The target was a winged helix-turn-helix domain-containing protein from Burkholderiaceae, possibly a single domain of a longer chain. The site was the face of one helix, together with the loop leading into it and a nearby strand.

Target sequence: VLLARIDSLLRRAYSLNAETAVREFGPYRFDANLKQAYVGDQPVNLTMKEFELALLLFQNLDRPLSRAHIVDLIWKQAADIPSRTLDTHMSMLRAKLGLRPGSGYRLTPIYGYGYRPERDERQEEVKS

Starting binder, a 93-residue minibinder: SQEREAAMADLKAKNEALKAVRDDPNATYEQKKEAIRNYAAAMRNLFEVYGLTTYAEAAEDLVEMFEEYGGGDDDIDSLEELQAMASEYIQNQ

Modelled complex:
């Protein structure tokens, strides 16, 4: 009994340090220790703020998040960020992660409030 | 390069045209949207000339968001912030 409990605690520590630091959302994977994102098998270069923002959004799927709340969580110690920093970061994330119809996810602006990260079942449209 | 200088001059010209529309109390919503789109297109082209593909895609995304959800001065501020981010990236390379 004691040996099994000790072994369980060690497995949790290993998971936190190596394997459980990875968060997965469909084809999107975020390694919190390395601050590295992946789309499928391909690494995607995100800045630290982009990584933190992306992980926050994916951890809050289908929940509206206020602009002030996101800024406080991601830029909490910055004294003077530009007023539109969040919106430009959202566009950078959509570009870098390929968040378009067919990807399974979208970052929906909510006018006057903030953003809602969502599961998105729209299919990629075929151009004619 | 001369291609980069031409792209910068075009962006400057589109910025001046945008300012003129913003300062015109008789400008319509559609005139403002067109000026913003032209400004964003010039910015996208500048990013392409610098090889900044992701920033060019982000500029297009901002325009798409403007057309679906927004409009006006906030849209312009977002594009200007994107340019500032790209400039900082170039300086740190």
């Amino acid at each position: 009994v004691l040996l099994a409990r000790i072994d369980s605690l060690l497995r949790r520590a290993y998971s936190l340090n190596a394997e459980t630091a990875v968060r997965e959302f469909g084809p999107y994977r975020f390694d919190a220790n390395l601050k590295q994102a992946y789309v499928g098998d391909q690494p995607v270069n995100l800045t630290m703020k982009e990584f933190e923002l992306a992980l926050l959004l994916f951890q809050n799927l289908d929940r509206p998040l206020s602009r002030a709340h996101i800024v406080d969580l991601i830029w909490k110690q910055a004294a003077d960020i530009p007023s539109r920093t969040l919106d430009t970061h959202m566009s950078m994330l959509r570009a870098k992660l390929g968040l378009r119809p067919g990807s399974g996810y979208r970052l929906t602006p909510i006018y006057g409030y903030g953003y809602r990260p969502e599961r998105d079942e729209r299919q990629e449209e075929v151009k004619s | 390069s001369q291609e980069r200088e031409a792209a910068m001059a075009d962006l400057k010209a589109k910025n001046e045209a945008l300012k003129a529309v913003r300062d015109d109390p008789n400008a319509t919503y559609e005139q403002k949207k067109e000026a913003i789109r032209n400004y964003a297109a010039a910015m996208r082209n500048l990013f392409e000339v610098y090889g900044l593909t992701t920033y060019a895609e982000a500029a297009e995304d901002l325009v798409e968001m403007f057309e679906e959800y927004g409009g006006g001065d906030d849209d312009i501020d977002s594009l200007e912030e994107l340019q500032a981010m790209a400039s900082e990236y170039i300086q740190n390379q």

Every structure and outcome here came from computational prediction, and none was measured.

At the start, the binder's third helix (Thr54, Tyr55, Ala58, Asp61, Leu62, Met65 and Tyr69) ran past the target's Ser91, Met92, Arg94 and Lys96 and on to Thr108 and Pro109. Its fourth helix (Asp74, Asp77, Ser78, Glu81, Leu82 and Met85) met the target's Pro82, Arg84, Thr88, His89 and Met92. Each trial made one replacement in the best design so far, which I'll call the reference.

The thing to know about the first trial, p.Met65Phe, is that it weakened the predicted interaction with the target. The binder's Met65 had lain against the target's Arg94 and Pro109. Phenylalanine kept Pro109 but traded Arg94 for Asp87, and elsewhere the binder's Glu81 picked up a hydrogen bond to the target's Thr85. A flexible methionine may follow an arginine side chain better than a rigid ring can. The starting design remained the reference.

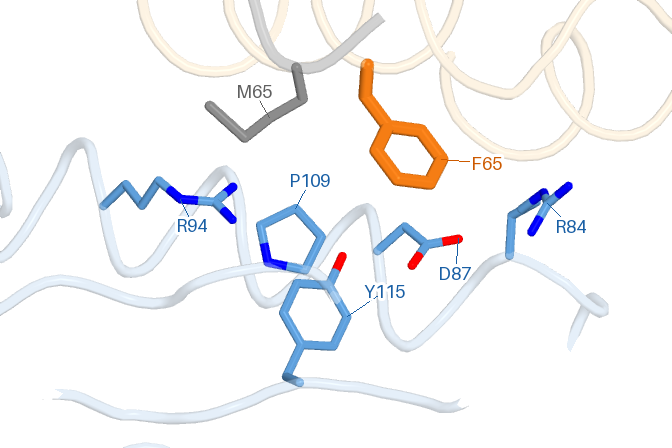
The p.Met65Phe replacement, with the old side chain in gray, the new one in orange and target residues, including Asp87, Arg94 and Pro109, in blue. Dashes in these pictures mark polar contacts in a single prediction; the description keeps to bonds found in a majority of the models.

In the p.Thr54Ser variant, the modelled bond with the target was stronger than in the reference. Threonine had touched the target's Met92 and Lys96, whereas serine, a methyl group smaller, reached only Lys96. Losing a contact doesn't explain the gain. The replacement was carried forward into the new reference.

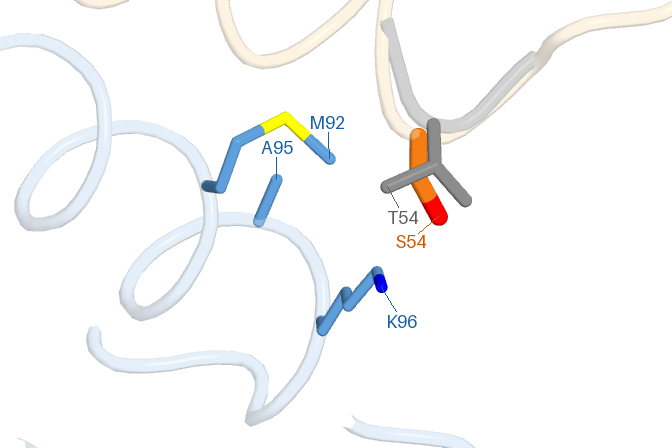
The p.Thr54Ser replacement beside the target's Met92, Ala95 and Lys96.

Taken alone, p.Tyr55Met gave a binder predicted to hold the target far less tightly than the reference. The binder's Tyr55 had rested against the target's Met92, and with methionine there the complex could not be modelled reliably. Aromatic rings pair well with methionine's sulfur, so a flexible chain was probably a poor substitute for that broad, flat surface. Tyr55 stayed.

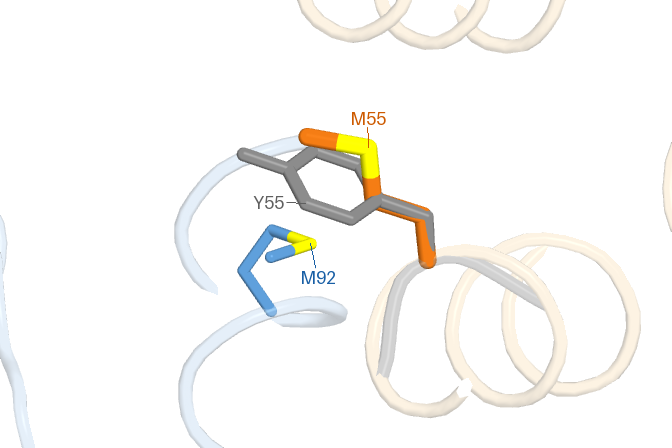
The p.Tyr55Met replacement with the target's Met92.

The p.Glu81Lys variant lost a great deal of predicted affinity. The binder's Glu81 had touched the target's Pro82 and Thr88, but the lysine variant had no dependable docking arrangement. Reversing the charge put a positive group near the target's Arg84, which makes repulsion a plausible cause. The variant was dropped.

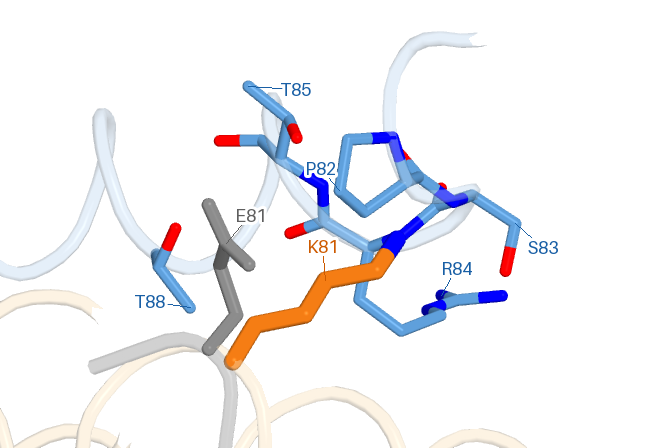
The p.Glu81Lys variant laid onto the earlier design's pose, near the target's Pro82, Arg84 and Thr88.

The binder with p.Leu62Ser was expected to bind much less avidly than the reference. Leucine had sat against the target's Ser91, and serine formed a hydrogen bond to that same residue. A new hydrogen bond can look attractive, but it presumably could not make up for the space and nonpolar surface that leucine had filled. Leu62 was kept.

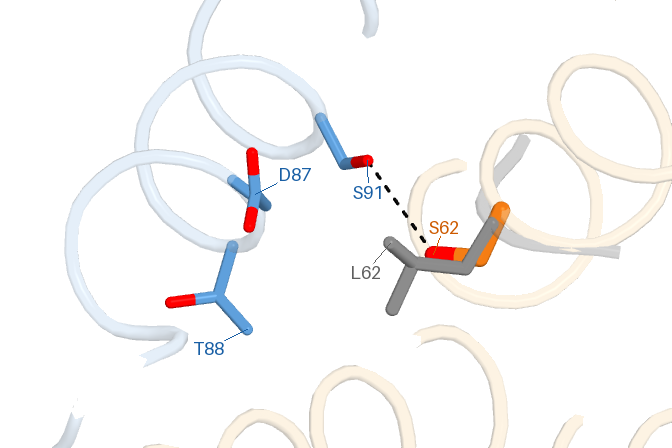
The p.Leu62Ser replacement facing the target's Asp87, Thr88 and Ser91.

With p.Asp74Gln, the thing to know is that the computed interaction became far weaker. The binder's Asp74 had formed a salt bridge with the target's Arg84. Neutral glutamine left the arginine and hydrogen-bonded to the target's Ser83, while the binder's distant Ser54 lost touch with Lys96. The charge pair likely helped hold the whole binder in position, and the reference kept it.

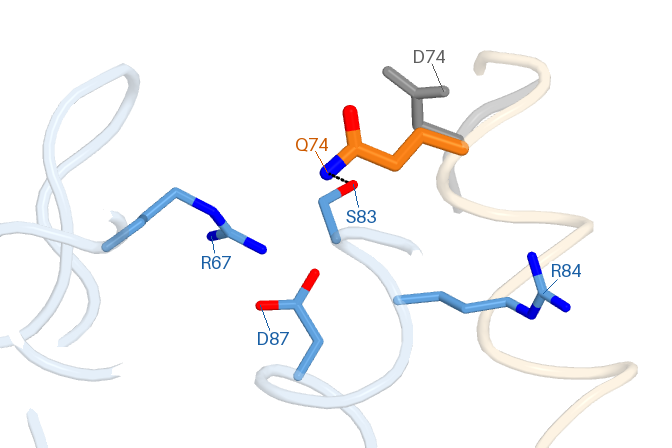
The p.Asp74Gln replacement with the target's Arg67, Ser83, Arg84 and Asp87.

In the p.Ser78Thr variant, the predicted bond with the target was stronger than in the reference. There, the binder's Ser78 had only grazed the target's Arg84, Asp87 and Thr88. Threonine made firm contact with Arg84 and Asp87. Its extra methyl group seems to have filled a small gap, while the retained hydroxyl suited these charged neighbors. The reference now carried p.Thr54Ser + p.Ser78Thr.

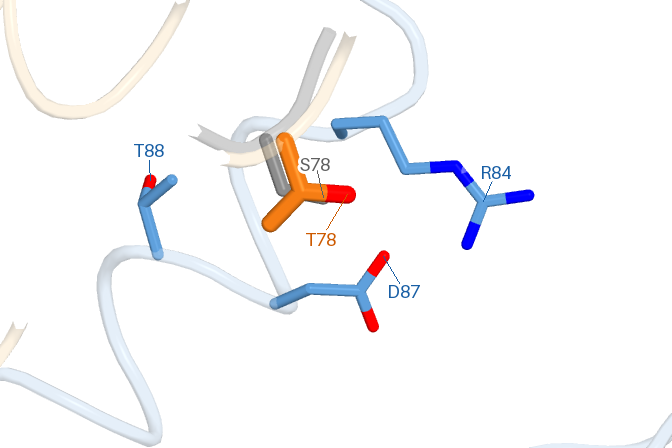
The p.Ser78Thr replacement next to the target's Arg84, Asp87 and Thr88.

On its own, p.Leu82Ala made the modelled binding far looser than that of the reference. The binder's Leu82 had nestled against the target's Thr88 and Met92, and the alanine variant yielded no trustworthy complex. Cutting leucine back to a methyl group probably left a hollow in a hydrophobic part of the interface. The replacement was discarded.

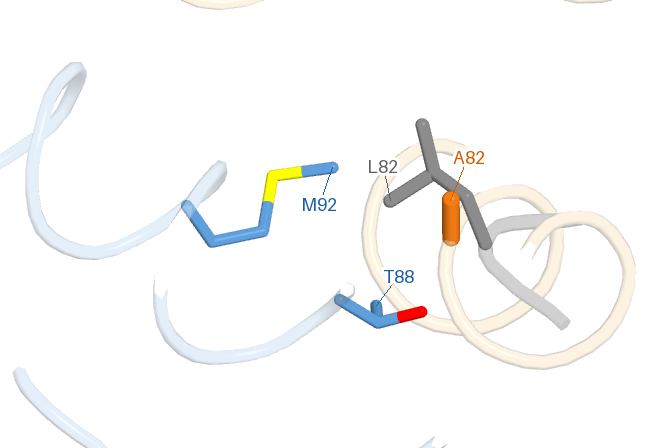
The p.Leu82Ala replacement opposite the target's Thr88 and Met92.

The p.Asp61Tyr variant suffered a large loss of predicted affinity. The binder's Asp61 had both hydrogen-bonded to the target's Ser91 and formed a salt bridge with Arg94. Tyrosine gave up those bonds, lying against Arg94 and Ala95 and reaching Arg100 with a hydrogen bond. The binder's Met65 also came away from Arg94, and its Glu81 from the target's Pro82. The bulky ring apparently disturbed the wider fit, so Asp61 stayed.

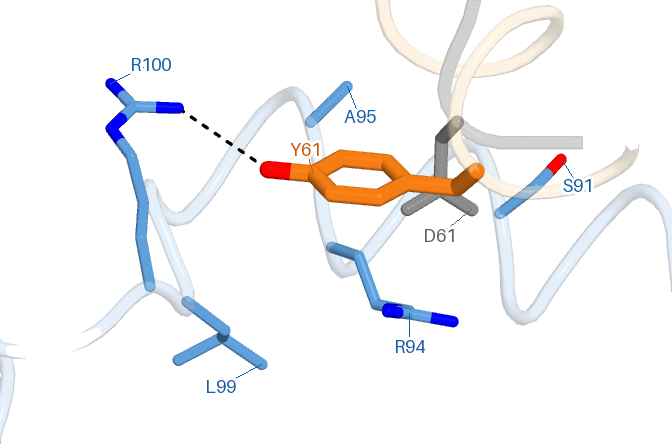
The p.Asp61Tyr replacement among the target's Ser91, Arg94, Ala95 and Arg100.

The binder with p.Asp61Glu was predicted to bind far less avidly than the reference. Glutamate kept the negative charge and added just one methylene group, yet no credible bound structure emerged. Charge alone was therefore not enough in the model. Aspartate's shorter reach probably placed its carboxylate where it could engage the target's Ser91 and Arg94 together. The reference was unchanged.

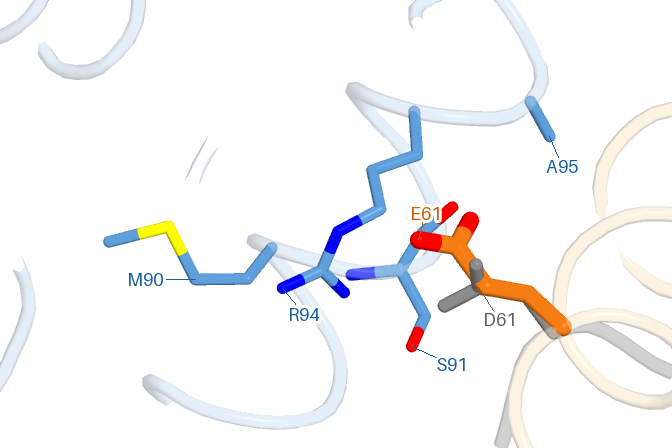
The p.Asp61Glu variant laid onto the earlier design's pose, by the target's Ser91, Arg94 and Ala95.

What matters about p.Leu82Met is that it greatly weakened the predicted interaction. Methionine is hydrophobic and close to leucine in size, but leucine's contacts with the target's Thr88 and Met92 gave way to an uncertain binding mode. Together with the alanine result, this suggested that the position depended on leucine's branched shape as well as its bulk. Leu82 was retained.

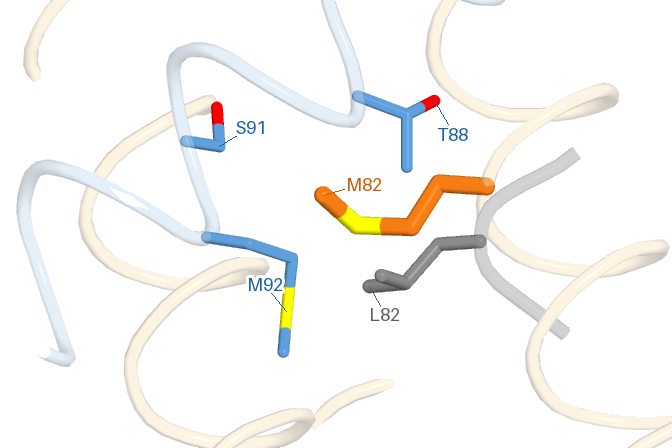
The p.Leu82Met replacement with the target's Thr88, Ser91 and Met92.

In the p.Leu62Tyr variant, the computed bond with the target was much weaker than in the reference. Leucine had fitted against the target's Ser91, whereas the tyrosine variant could not be placed with confidence. Serine had likely been too small and polar here, and tyrosine was likely too large, which pointed to a snug space for a medium-sized nonpolar group. The reference stood.

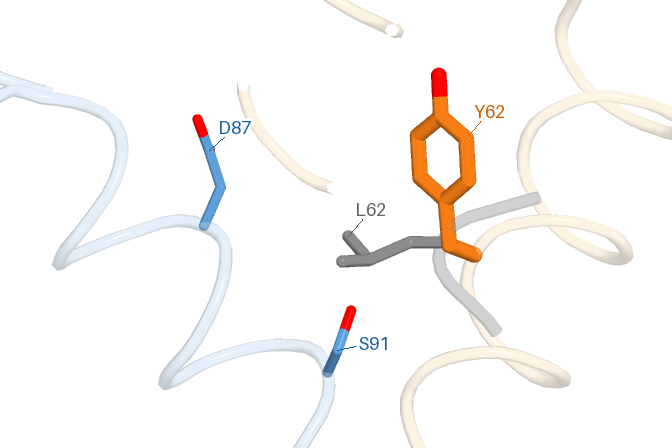
The p.Leu62Tyr replacement near the target's Asp87 and Ser91.

Taken by itself, p.Tyr69Asn left the binder expected to grip far less tightly than the reference. The binder's Tyr69 had leaned on the target's Pro109, and with asparagine the prediction did not settle on a convincing complex. Proline stacks well against aromatic rings, and a short polar amide presumably offered neither the reach nor the surface. Tyr69 stayed.

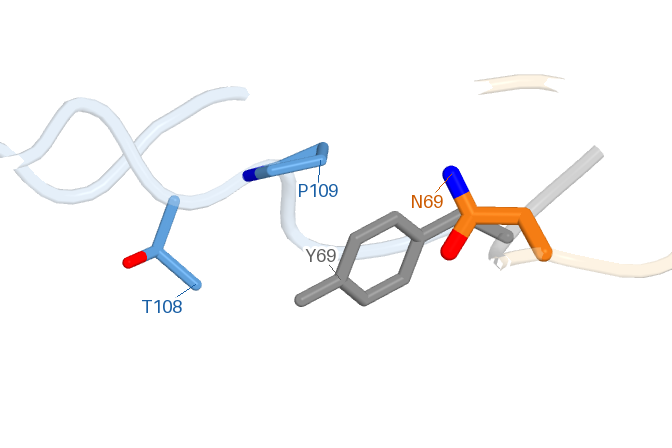
The p.Tyr69Asn variant laid onto the earlier design's pose, beside the target's Thr108 and Pro109.

The p.Ser54Val variant gained predicted affinity. Serine had touched only the target's Lys96, and valine reached Met92 as well, although the binder's Met85 lost contact with the target's His89. A nonpolar side chain may suit methionine and the hydrocarbon stem of lysine. Still, the original threonine had touched the same residues and fared worse than serine, so contacts alone don't explain the order. One possibility is that threonine's hydroxyl was awkwardly placed where valine has a methyl group. Val54 joined Thr78 in the new reference.

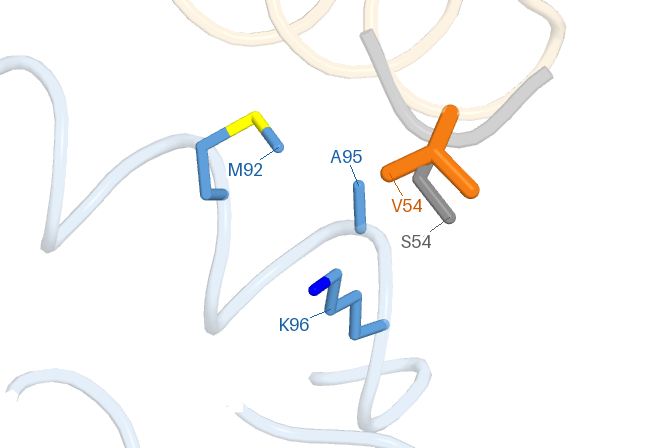
The p.Ser54Val replacement beside the target's Met92, Ala95 and Lys96.

The binder with p.Ala58Lys was expected to bind much less avidly than the reference. The binder's Ala58 had tucked against the target's Ser91 and Met92, with a backbone hydrogen bond to Ser91. No reliable complex was found with lysine. The helices approached closely here, probably leaving no room for a long, charged side chain. Ala58 was kept.

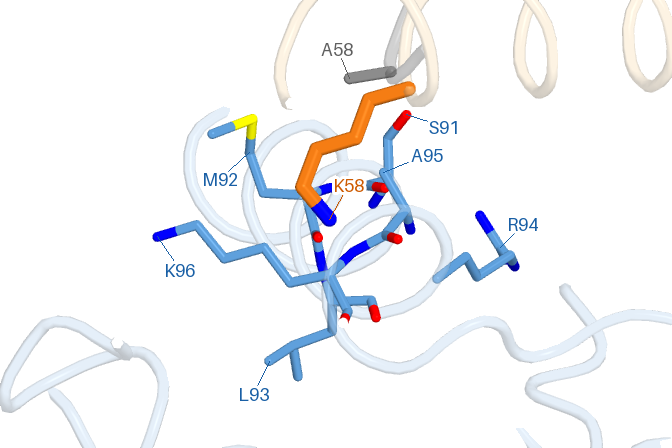
The p.Ala58Lys variant laid onto the earlier design's pose, against the target's Ser91, Met92, Arg94 and Lys96.

The thing to know about p.Asp61Gln is that it sharply weakened the modelled interaction. In place of aspartate's bonds to the target's Ser91 and Arg94, there was no well-defined docking at all. Glutamine can form hydrogen bonds, but it is longer and uncharged. Alongside tyrosine and glutamate, it suggested that a short acid was what fitted here. Asp61 remained.

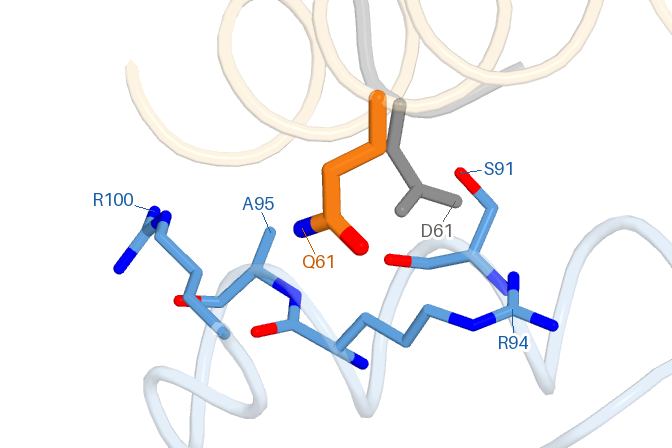
The p.Asp61Gln variant laid onto the earlier design's pose, with the target's Ser91, Arg94 and Arg100.

In the p.Glu81Leu variant, the predicted bond with the target was about as strong as in the reference. Glutamate was by then touching the target's Pro82 and Arg84, and leucine added Thr85 and Thr88. However, the binder's Ala58 lost its backbone hydrogen bond to Ser91, and its Asp77 lost contact with Arg84, so gains and losses may have cancelled. A negative charge seemed dispensable here, even though lysine had fared badly. The reference kept Glu81.

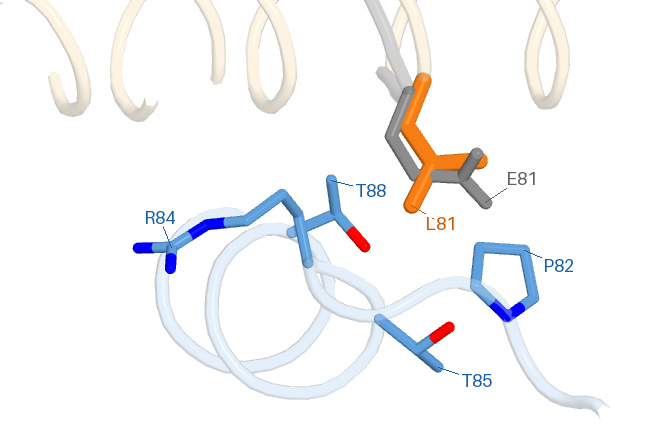
The p.Glu81Leu replacement with the target's Pro82, Arg84, Thr85 and Thr88.

The best design overall was p.Thr54Val + p.Ser78Thr, which was predicted to bind far better than the starting design, with a confidently modelled interface. In that model, the binder's Thr78 also hydrogen-bonded to the target's Arg84, and its Tyr69 touched Thr108, Pro109 and Tyr111.

Final sequence: SQEREAAMADLKAKNEALKAVRDDPNATYEQKKEAIRNYAAAMRNLFEVYGLTVYAEAAEDLVEMFEEYGGGDDDIDTLEELQAMASEYIQNQ

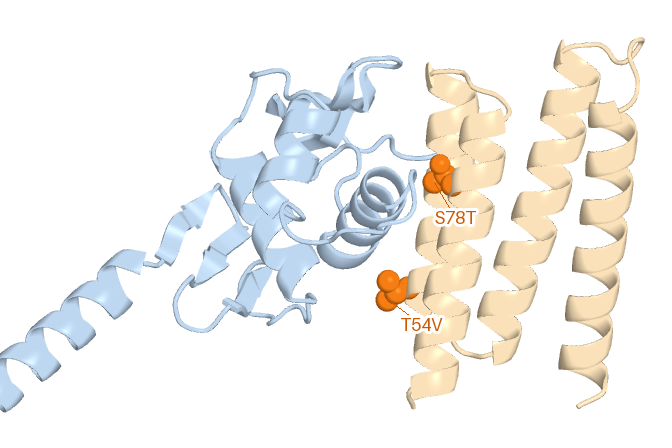
The whole final complex, with the target in pale blue, the binder in pale orange and the side chains that differ from the start as orange spheres.

For this target, the predictions favored a close-fitting nonpolar center supported by aspartates. On the binder, that meant Val54, aromatic Tyr55 and branched Leu82 around the target's Met92, with tiny Ala58 and medium-sized Leu62 against Ser91. Asp61 paired with the target's Ser91 and Arg94, and Asp74 with Arg84, where the binder's Thr78 added a small, branched polar group. Toward the target's Pro109, the models preferred flexible Met65 and the ring of Tyr69.

They disfavored lengthening or neutralizing either aspartate, putting lysine at binder positions 58 or 81, swapping out the leucines or tyrosines, and placing a ring at 65. Position 81 accepted either glutamate or leucine. The predicted gains came from small adjustments at positions 54 and 78, while extra contacts or hydrogen bonds were no guarantee of improvement when they displaced existing ones.